Researcher: The target is a secreted protein/lipoprotein from Micromonospora: MNGEGAEAGADALAAYRNYVRTYVAASNKGDYNAKLDKFVADPALLTVRQDLLIKFQQGLVTKGQPASTPVVSKVDTTQRPFTAEVEDCFDTGKWDVVSKKTGKSVRTTGQATRYVVIAKAELFDDGQWRVREVSAQRERPC

The starting design is an 84-residue minibinder: MTKKQQREIVAISLEIVDYIIKHIKEDPELSKKIITGLADFFDDKDLEDALKDFKDLAKNFSTDQTEALKDVQKKLLKKYFELL

Predicted complex (target, then binder):
Amino acid sequence: MNGEGAEAGADALAAYRNYVRTYVAASNKGDYNAKLDKFVADPALLTVRQDLLIKFQQGLVTKGQPASTPVVSKVDTTQRPFTAEVEDCFDTGKWDVVSKKTGKSVRTTGQATRYVVIAKAELFDDGQWRVREVSAQRERPC
Amino acid sequence: MTKKQQREIVAISLEIVDYIIKHIKEDPELSKKIITGLADFFDDKDLEDALKDFKDLAKNFSTDQTEALKDVQKKLLKKYFELL
Repeated sequence: MNGEGAEAGADALAAYRNYVRTYVAASNKGDYNAKLDKFVADPALLTVRQDLLIKFQQGLVTKGQPASTPVVSKVDTTQRPFTAEVEDCFDTGKWDVVSKKTGKSVRTTGQATRYVVIAKAELFDDGQWRVREVSAQRERPC
Repeated sequence: MTKKQQREIVAISLEIVDYIIKHIKEDPELSKKIITGLADFFDDKDLEDALKDFKDLAKNFSTDQTEALKDVQKKLLKKYFELL
């Protein structure tokens, strides 16, 4: 990976980590109206907004923090916009969905808590890398 | 829910519907997933007519549903102004 590709990879990783941080914070607060557009763009942004809205209307929040171990799997700086792919072993073992009313877990029994996430990031015209796609591959434990 | 919260939820729903109208032919699988999520979720009598339309759209999903989606958008917009 040359210097331009390494820099793009690092910036894409930063955008992904910032996406995770802000999404987890919003989900923990029950903030259905969180502003995530600095680090996330459509269609991922629309999906995250829907998730936060549904949790709010079901009286749900999250509690704790996930463990995120992302690596860059692809970088493409050969054409505009620059893109990168991030692969993350996303561990939700200490990040649980709970009822706001009771504080008790509503997690589905038997649901995998540690799985591969594939994210695609893109460099936007304002110089900001944003996550555009996120795929939680729950059938791929890690 | 407060009136302010209802208005914010309607506004978010309008943004989602607008995105779906614009992109349903380009990404029908995502559009279907999003419509289905909305249809399964709202249990609010004040939004019941729009929610019924979402359930119908999810059940009979087609990329030719742009006019039906615009009708849902109109119902949500009417509700938004009622909540001002």

Where do they meet?

Modeller: Every structure and outcome here is computed, and none is measured. The site is a mostly helical stretch of the target, where nonpolar Pro43, Leu46, Leu53, Ile54 and Phe56 lie among polar Thr47, Arg49, Gln50 and Gln57. A nearby target loop carries Tyr32 and Asn33. The binder covers this surface with its first two helices.

Researcher: In helix 1, the binder's Glu8 lies against target Tyr32 and hydrogen-bonds to it. What does Glu8Val do?

Modeller: It is predicted to impair binding, and the mutant has no reliable placement on the target. Valine cannot make the side-chain hydrogen bond and may be too short to compensate through packing. The starting design remains the parent, meaning the best design so far, on which each mutant is built.

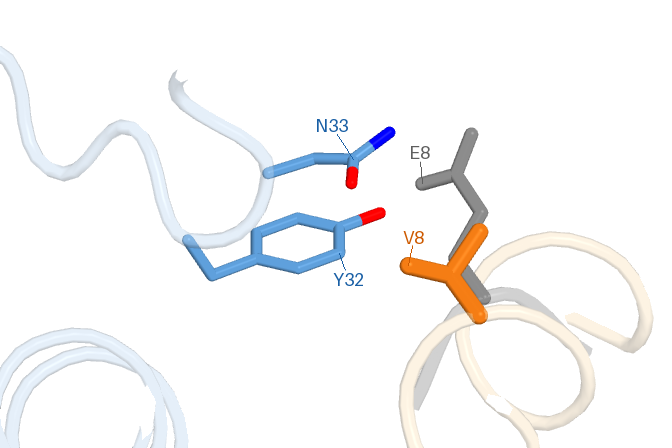
Glu8Val is shown with the old side chain in gray, the new one in orange, and target Tyr32 and Asn33 in blue. Each close-up shows one of several predicted models, with close polar atoms joined by dashes; the discussion ignores those that don't recur across predictions.

Researcher: Ile34, in binder helix 2, touches target Leu46 and Gln50, with a backbone hydrogen bond to the latter. How does Ile34Phe fare?

Modeller: Computed binding goes up sharply, and this mutant becomes the parent. Phe34 keeps the hydrogen bond and rests on target Leu46 and Thr47. Nearby, binder Phe41 trades target Gln58 for Leu53, while binder Phe42 loses target Gln57. The broad, nonpolar ring probably covers this part of the target helix more fully than isoleucine does.

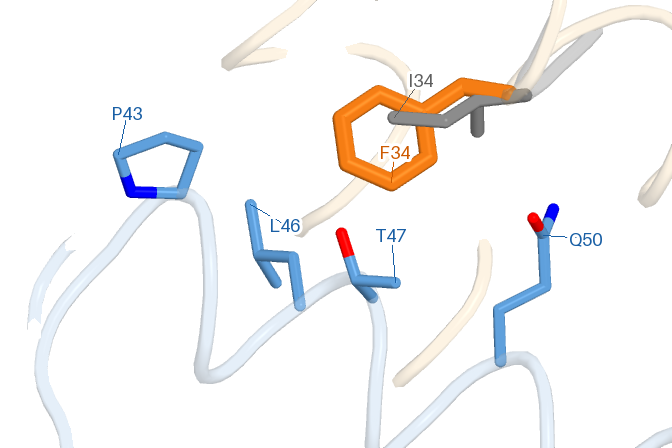
Ile34Phe is shown with target Pro43, Leu46, Thr47 and Gln50.

Researcher: The binder's Glu15, in helix 1, forms a salt bridge with target Arg49. What about Glu15Leu?

Modeller: Predicted binding is far weaker, with no dependable arrangement of the complex. Leucine has no charge to offer the arginine, so the missing salt bridge is the likely cause.

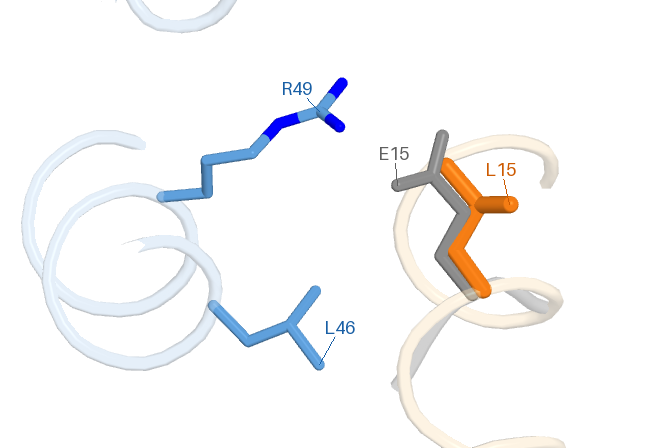
Glu15Leu is laid onto the parent's pose beside target Leu46 and Arg49.

Researcher: Gln5Ser/Ser13Thr alters helix 1, where Gln5 grazes target Tyr32 and Phe56 and Ser13 has no consistent partner on the target. What happens?

Modeller: The mutant underperforms badly in silico, and its position on the target is uncertain. Such faint contacts do not readily explain the drop. Serine and threonine are both modest helix formers, so the helix may suffer, but neither replacement is tested alone.

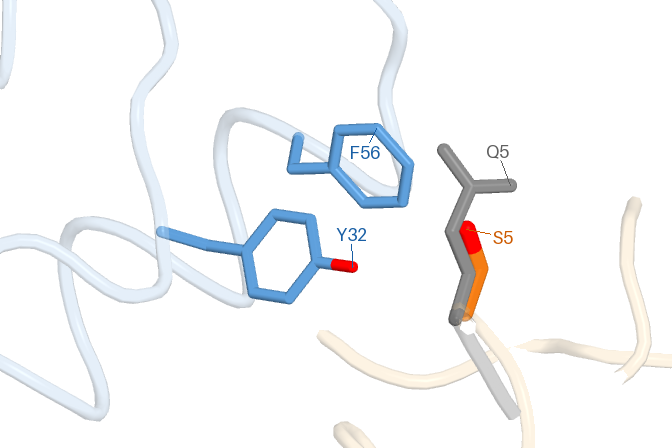
Gln5Ser is overlaid on the parent's pose with target Tyr32 and Phe56.

Researcher: And Glu8Ile/Phe34Leu? The binder's Glu8 packs and hydrogen-bonds with target Tyr32, while its Phe34 meets target Leu46, Thr47 and Gln50.

Modeller: This pair is predicted to bind much worse. Ile8 lies against target Tyr32 and Asn33. Leu34 retains only the backbone hydrogen bond to target Gln50, and binder Ile9 loses target Phe56. Losing the ring's packing is a plausible cause, although this mutant cannot separate the two replacements.

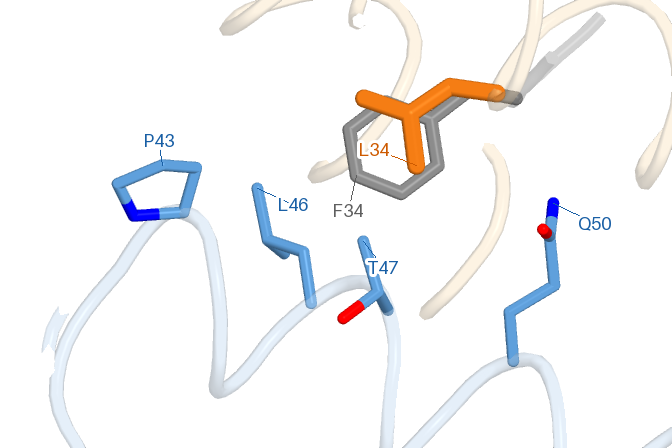
Phe34Leu appears with target Pro43, Leu46, Thr47 and Gln50.

Researcher: What does Glu15Arg do at the binder position that pairs with target Arg49?

Modeller: Computed binding goes down steeply, and no trustworthy pose emerges. The replacement puts a positive charge opposite another, presumably turning attraction into repulsion.

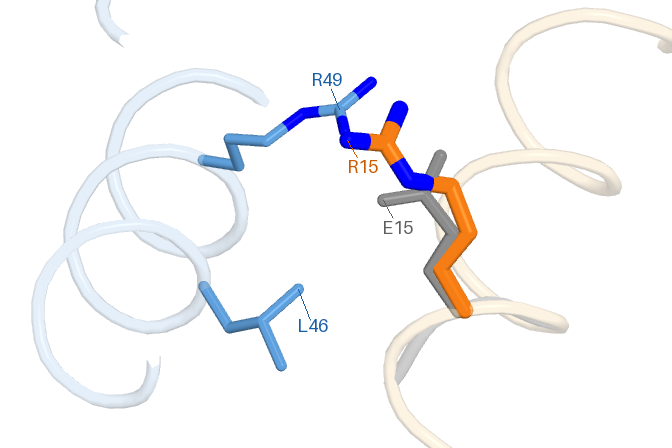
Glu15Arg is superimposed on the parent's pose near target Leu46 and Arg49.

Researcher: Glu15Gln/Phe41Gly changes that same salt-bridge partner, plus a helix 2 ring that contacts target Leu53, Ile54 and Gln57. How does it compare?

Modeller: Predicted binding is much weaker than the parent's, and the new contacts cannot be assigned. Glutamine keeps roughly glutamate's shape without its charge, while glycine removes the ring and tends to loosen helices. Either could account for the loss.

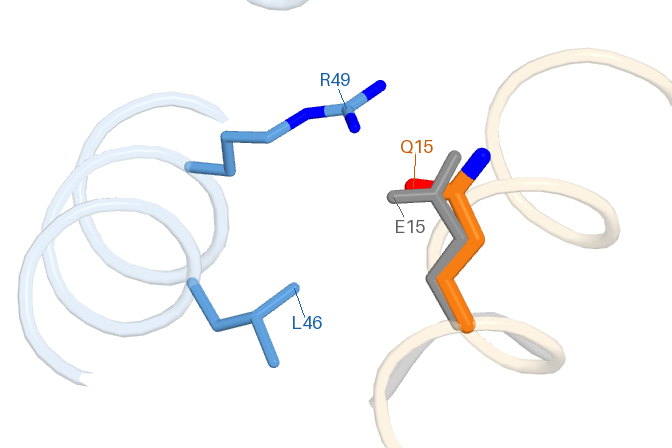
Glu15Gln is placed on the parent's pose with target Leu46 and Arg49.

Researcher: What about Ile9Val/Glu15Gln? In the parent's helix 1, Ile9 sits against target Tyr32, Leu53 and Phe56, and Glu15 pairs with target Arg49.

Modeller: It is predicted to impair binding severely, leaving no well-defined complex. Valine trims a carbon from a nonpolar contact, and glutamine again removes the charge. The single replacements at position 15 make the charge a reasonable suspect, without clearing valine.

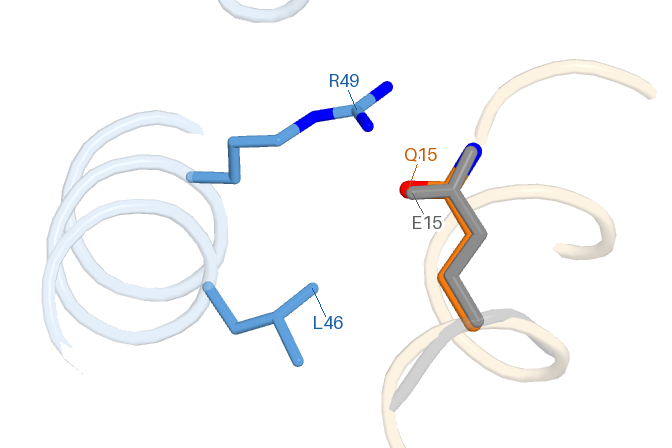
Glu15Gln from this mutant is laid onto the parent's pose by target Leu46 and Arg49.

Researcher: Ser13Glu/Tyr19Ile is also in helix 1. Ser13 makes no lasting target contact, and Tyr19 leans on target Asp42, Pro43 and Leu46. What is the result?

Modeller: The mutant underperforms by a wide margin in silico and finds no convincing position. Isoleucine may fail to span the surface that tyrosine covers, though the added charge at position 13 could also matter.

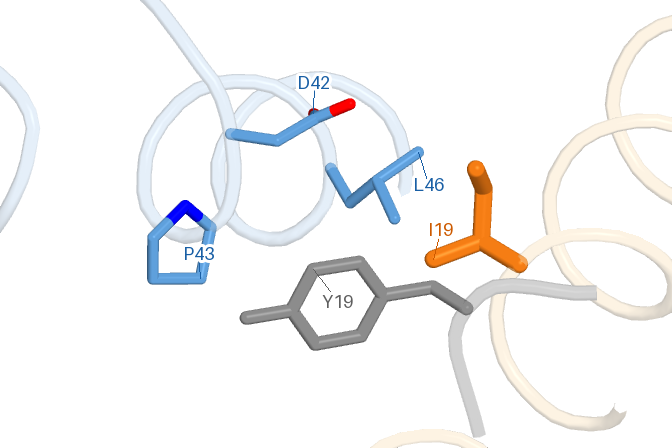
Tyr19Ile is shown with target Asp42, Pro43 and Leu46.

Researcher: How about Glu8Arg/Leu30Phe? Binder Glu8 has its hydrogen bond and packing with target Tyr32, and Leu30, in helix 2, touches target Pro43.

Modeller: It is predicted to bind far worse, with a geometry too uncertain to read. Both side chains grow and one reverses its charge, so crowding or electrostatics could be responsible. Their separate effects are unknown.

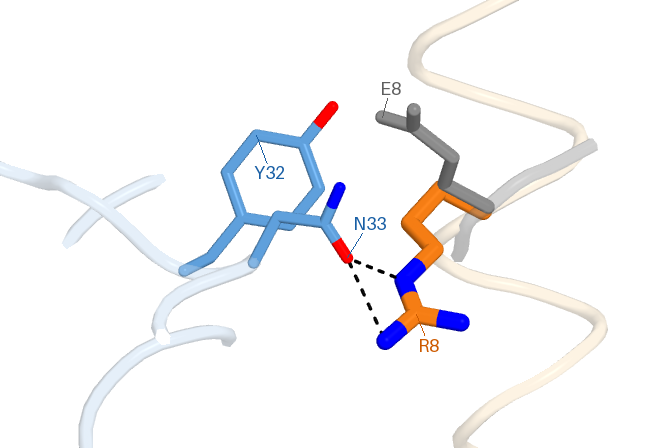
Glu8Arg appears beside target Tyr32 and Asn33.

Researcher: Binder Ile12, in helix 1, contacts target Tyr32, Arg49 and Leu53, while Leu38, in helix 2, just brushes target Gln50. What does Ile12Gln/Leu38Ala give?

Modeller: Computed binding goes down a long way. Gln12 keeps target Arg49 and Leu53 but loses Tyr32, and Ala38 still brushes Gln50. Binder Glu8 gains a hydrogen bond to target Asn33, and binder Phe41 reaches target Gln50. However, the binder's Ile9, Ile16 and Tyr19 lose target Phe56, Leu46 and Asp42, respectively. The pair seems to loosen packing along helix 1 by more than the new contacts repay.

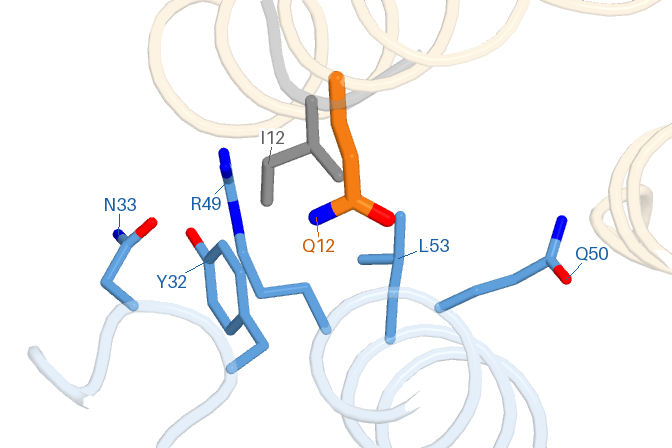
Ile12Gln is shown among target Tyr32, Asn33, Arg49, Gln50 and Leu53.

Researcher: Phe34Tyr/Gly37Leu lies in helix 2. Phe34 rests on target Leu46 and Thr47 with its backbone bond to Gln50, and Gly37 skims target Gln50 and Ile54. How does it do?

Modeller: Predicted binding is far weaker, and the binder has no settled placement. Tyrosine's hydroxyl may be buried without a partner, or leucine may crowd a close approach that glycine allows. The pair does not tell us which.

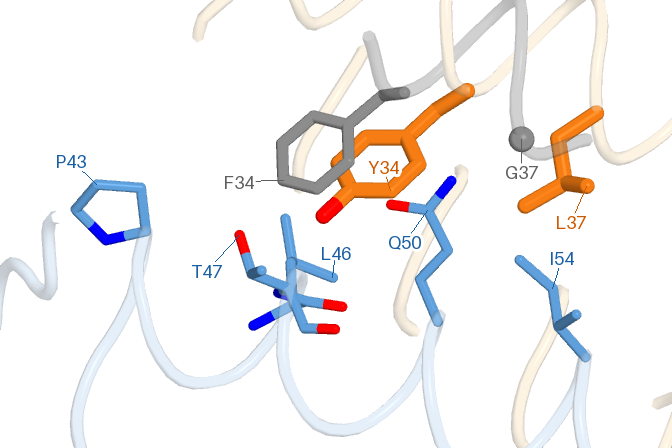
Phe34Tyr/Gly37Leu is drawn with target Pro43, Leu46, Thr47, Gln50 and Ile54.

Researcher: What does Tyr19Ile do alone, at the binder's contact with target Asp42, Pro43 and Leu46?

Modeller: It is predicted to impair binding greatly, again without a reliable pose. This replacement is therefore damaging even with binder Ser13 intact. The flat, long tyrosine probably covers the target's proline and leucine in a way that compact isoleucine cannot.

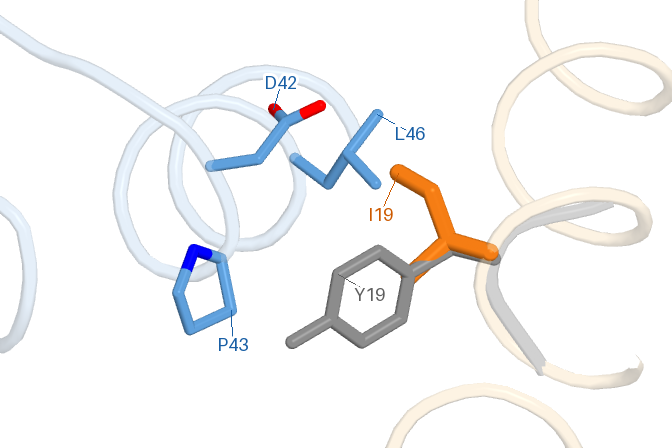
Tyr19Ile is overlaid on the parent's pose with target Asp42, Pro43 and Leu46.

Researcher: Asp40, in binder helix 2, has no regular contact with the target. What about Asp40Thr?

Modeller: This mutant outperforms the parent in silico and takes its place, carrying Ile34Phe/Asp40Thr. Thr40 makes only glancing contact with target Ile54. A neutral side chain with a methyl group may suit that nonpolar neighbor better than a carboxylate, but so light a touch is an incomplete explanation.

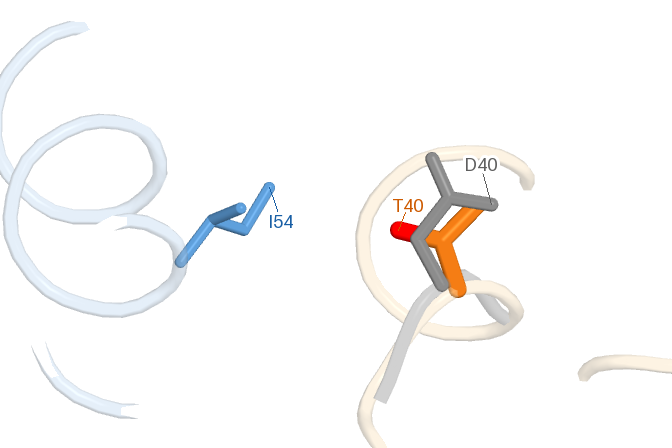
Asp40Thr is shown next to target Ile54.

Researcher: In this parent, Ile12 lies against target Arg49, and Phe34 still meets target Leu46, Thr47 and Gln50. How does Ile12Val/Phe34Ile compare?

Modeller: It is predicted to bind much worse, and its contacts are unresolved. Restoring isoleucine at position 34 undoes an earlier large gain, which probably contributes. Shortening residue 12 may add to the cost.

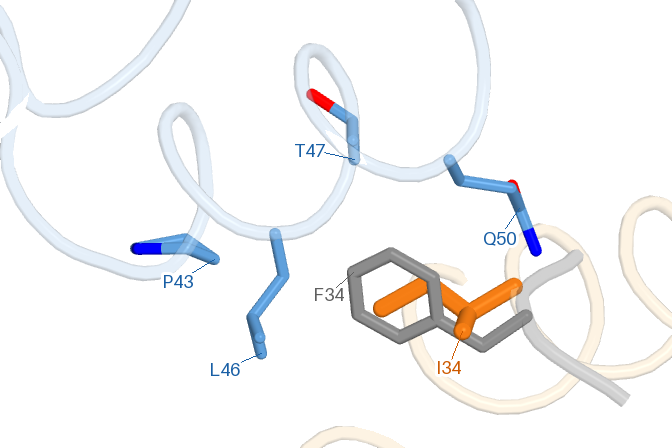
Phe34Ile appears with target Pro43, Leu46, Thr47 and Gln50.

Researcher: And Glu8Ile/Leu51Phe? Binder Glu8 still packs and hydrogen-bonds with target Tyr32, while Leu51, in helix 3, makes no sustained target contact.

Modeller: Predicted binding is far stronger, and both replacements pass into the new parent. Ile8 nestles against target Tyr32 and Asn33, and binder Gln5 now packs against target Tyr32 and Phe56, although binder Tyr19 loses target Asp42. Phe51 still has no consistent contact with the target.

Isoleucine, a carbon larger than valine, may supply enough packing to offset the lost hydrogen bond, while Phe51 may act through the binder's own fold. Neither can take sole credit, and Glu8Ile also appears in the much poorer pairing with Phe34Leu.

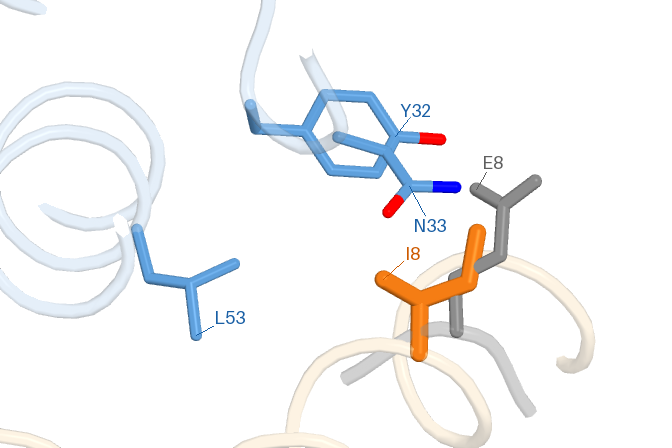
Glu8Ile is shown with target Tyr32, Asn33 and Leu53.

Researcher: The binder's Glu15 remains paired with target Arg49. What does Glu15Trp do?

Modeller: Computed binding goes down heavily, with no credible docking arrangement, so the parent stays. Tryptophan can stack against arginine, but here its bulky ring apparently cannot substitute for a negative charge.

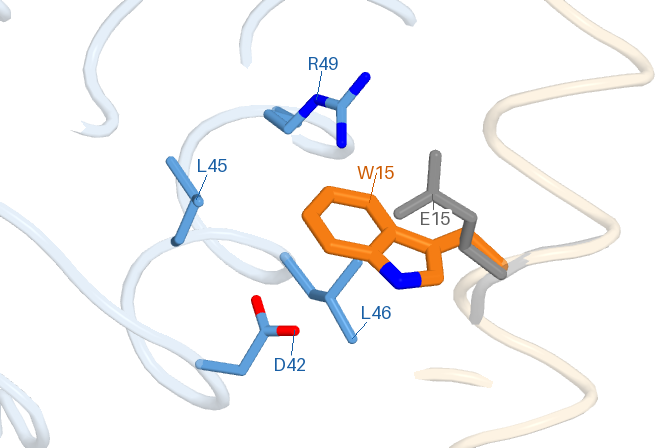
Glu15Trp is laid onto the parent's pose near target Asp42, Leu45, Leu46 and Arg49.

Researcher: Which design ranks highest overall?

Modeller: The one carrying Glu8Ile/Ile34Phe/Asp40Thr/Leu51Phe, which is predicted to bind far better than the start and has a confidently modelled interface. Its sequence is: MTKKQQRIIVAISLEIVDYIIKHIKEDPELSKKFITGLATFFDDKDLEDAFKDFKDLAKNFSTDQTEALKDVQKKLLKKYFELL

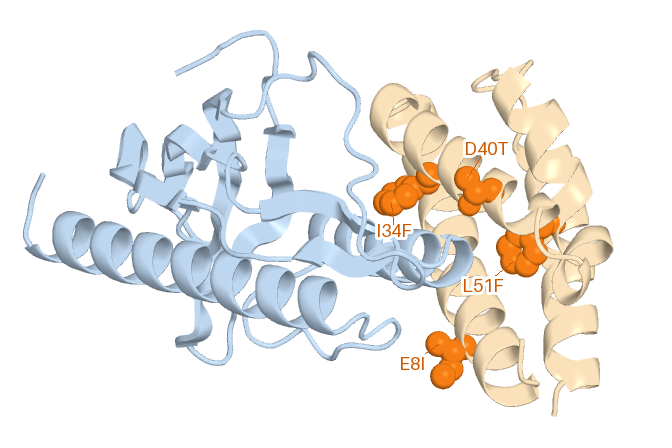
The whole final complex has the target in pale blue and the binder in pale orange, with side chains that differ from the start as orange spheres.

Researcher: What does this target want from a binder?

Modeller: The predictions favor a largely nonpolar two-helix face with a well-placed negative charge. Single replacements give the clearest evidence, supporting glutamate at binder position 15 opposite target Arg49, tyrosine at 19 over target Pro43 and Leu46, and phenylalanine at 34 against target Leu46 and Thr47. Threonine is also preferred to aspartate at 40, near target Ile54.

Paired replacements suggest, less firmly, keeping binder Ile9, Ile12 and Phe41 around target Leu53, and they favor Ile8 at the target's Tyr32 loop when accompanied by binder Phe51. Binder Ile16 and Leu30 extend the modelled packing over target Leu46 and Pro43, though neither is tested alone.

The predictions argue against neutralizing or reversing the charge at binder position 15, exchanging the rings at 19 and 34 for branched aliphatic side chains, and placing valine at 8. With less certainty, they also discourage shrinking the other nonpolar contacts or adding bulk at binder Gly37, where helix 2 passes close to the target.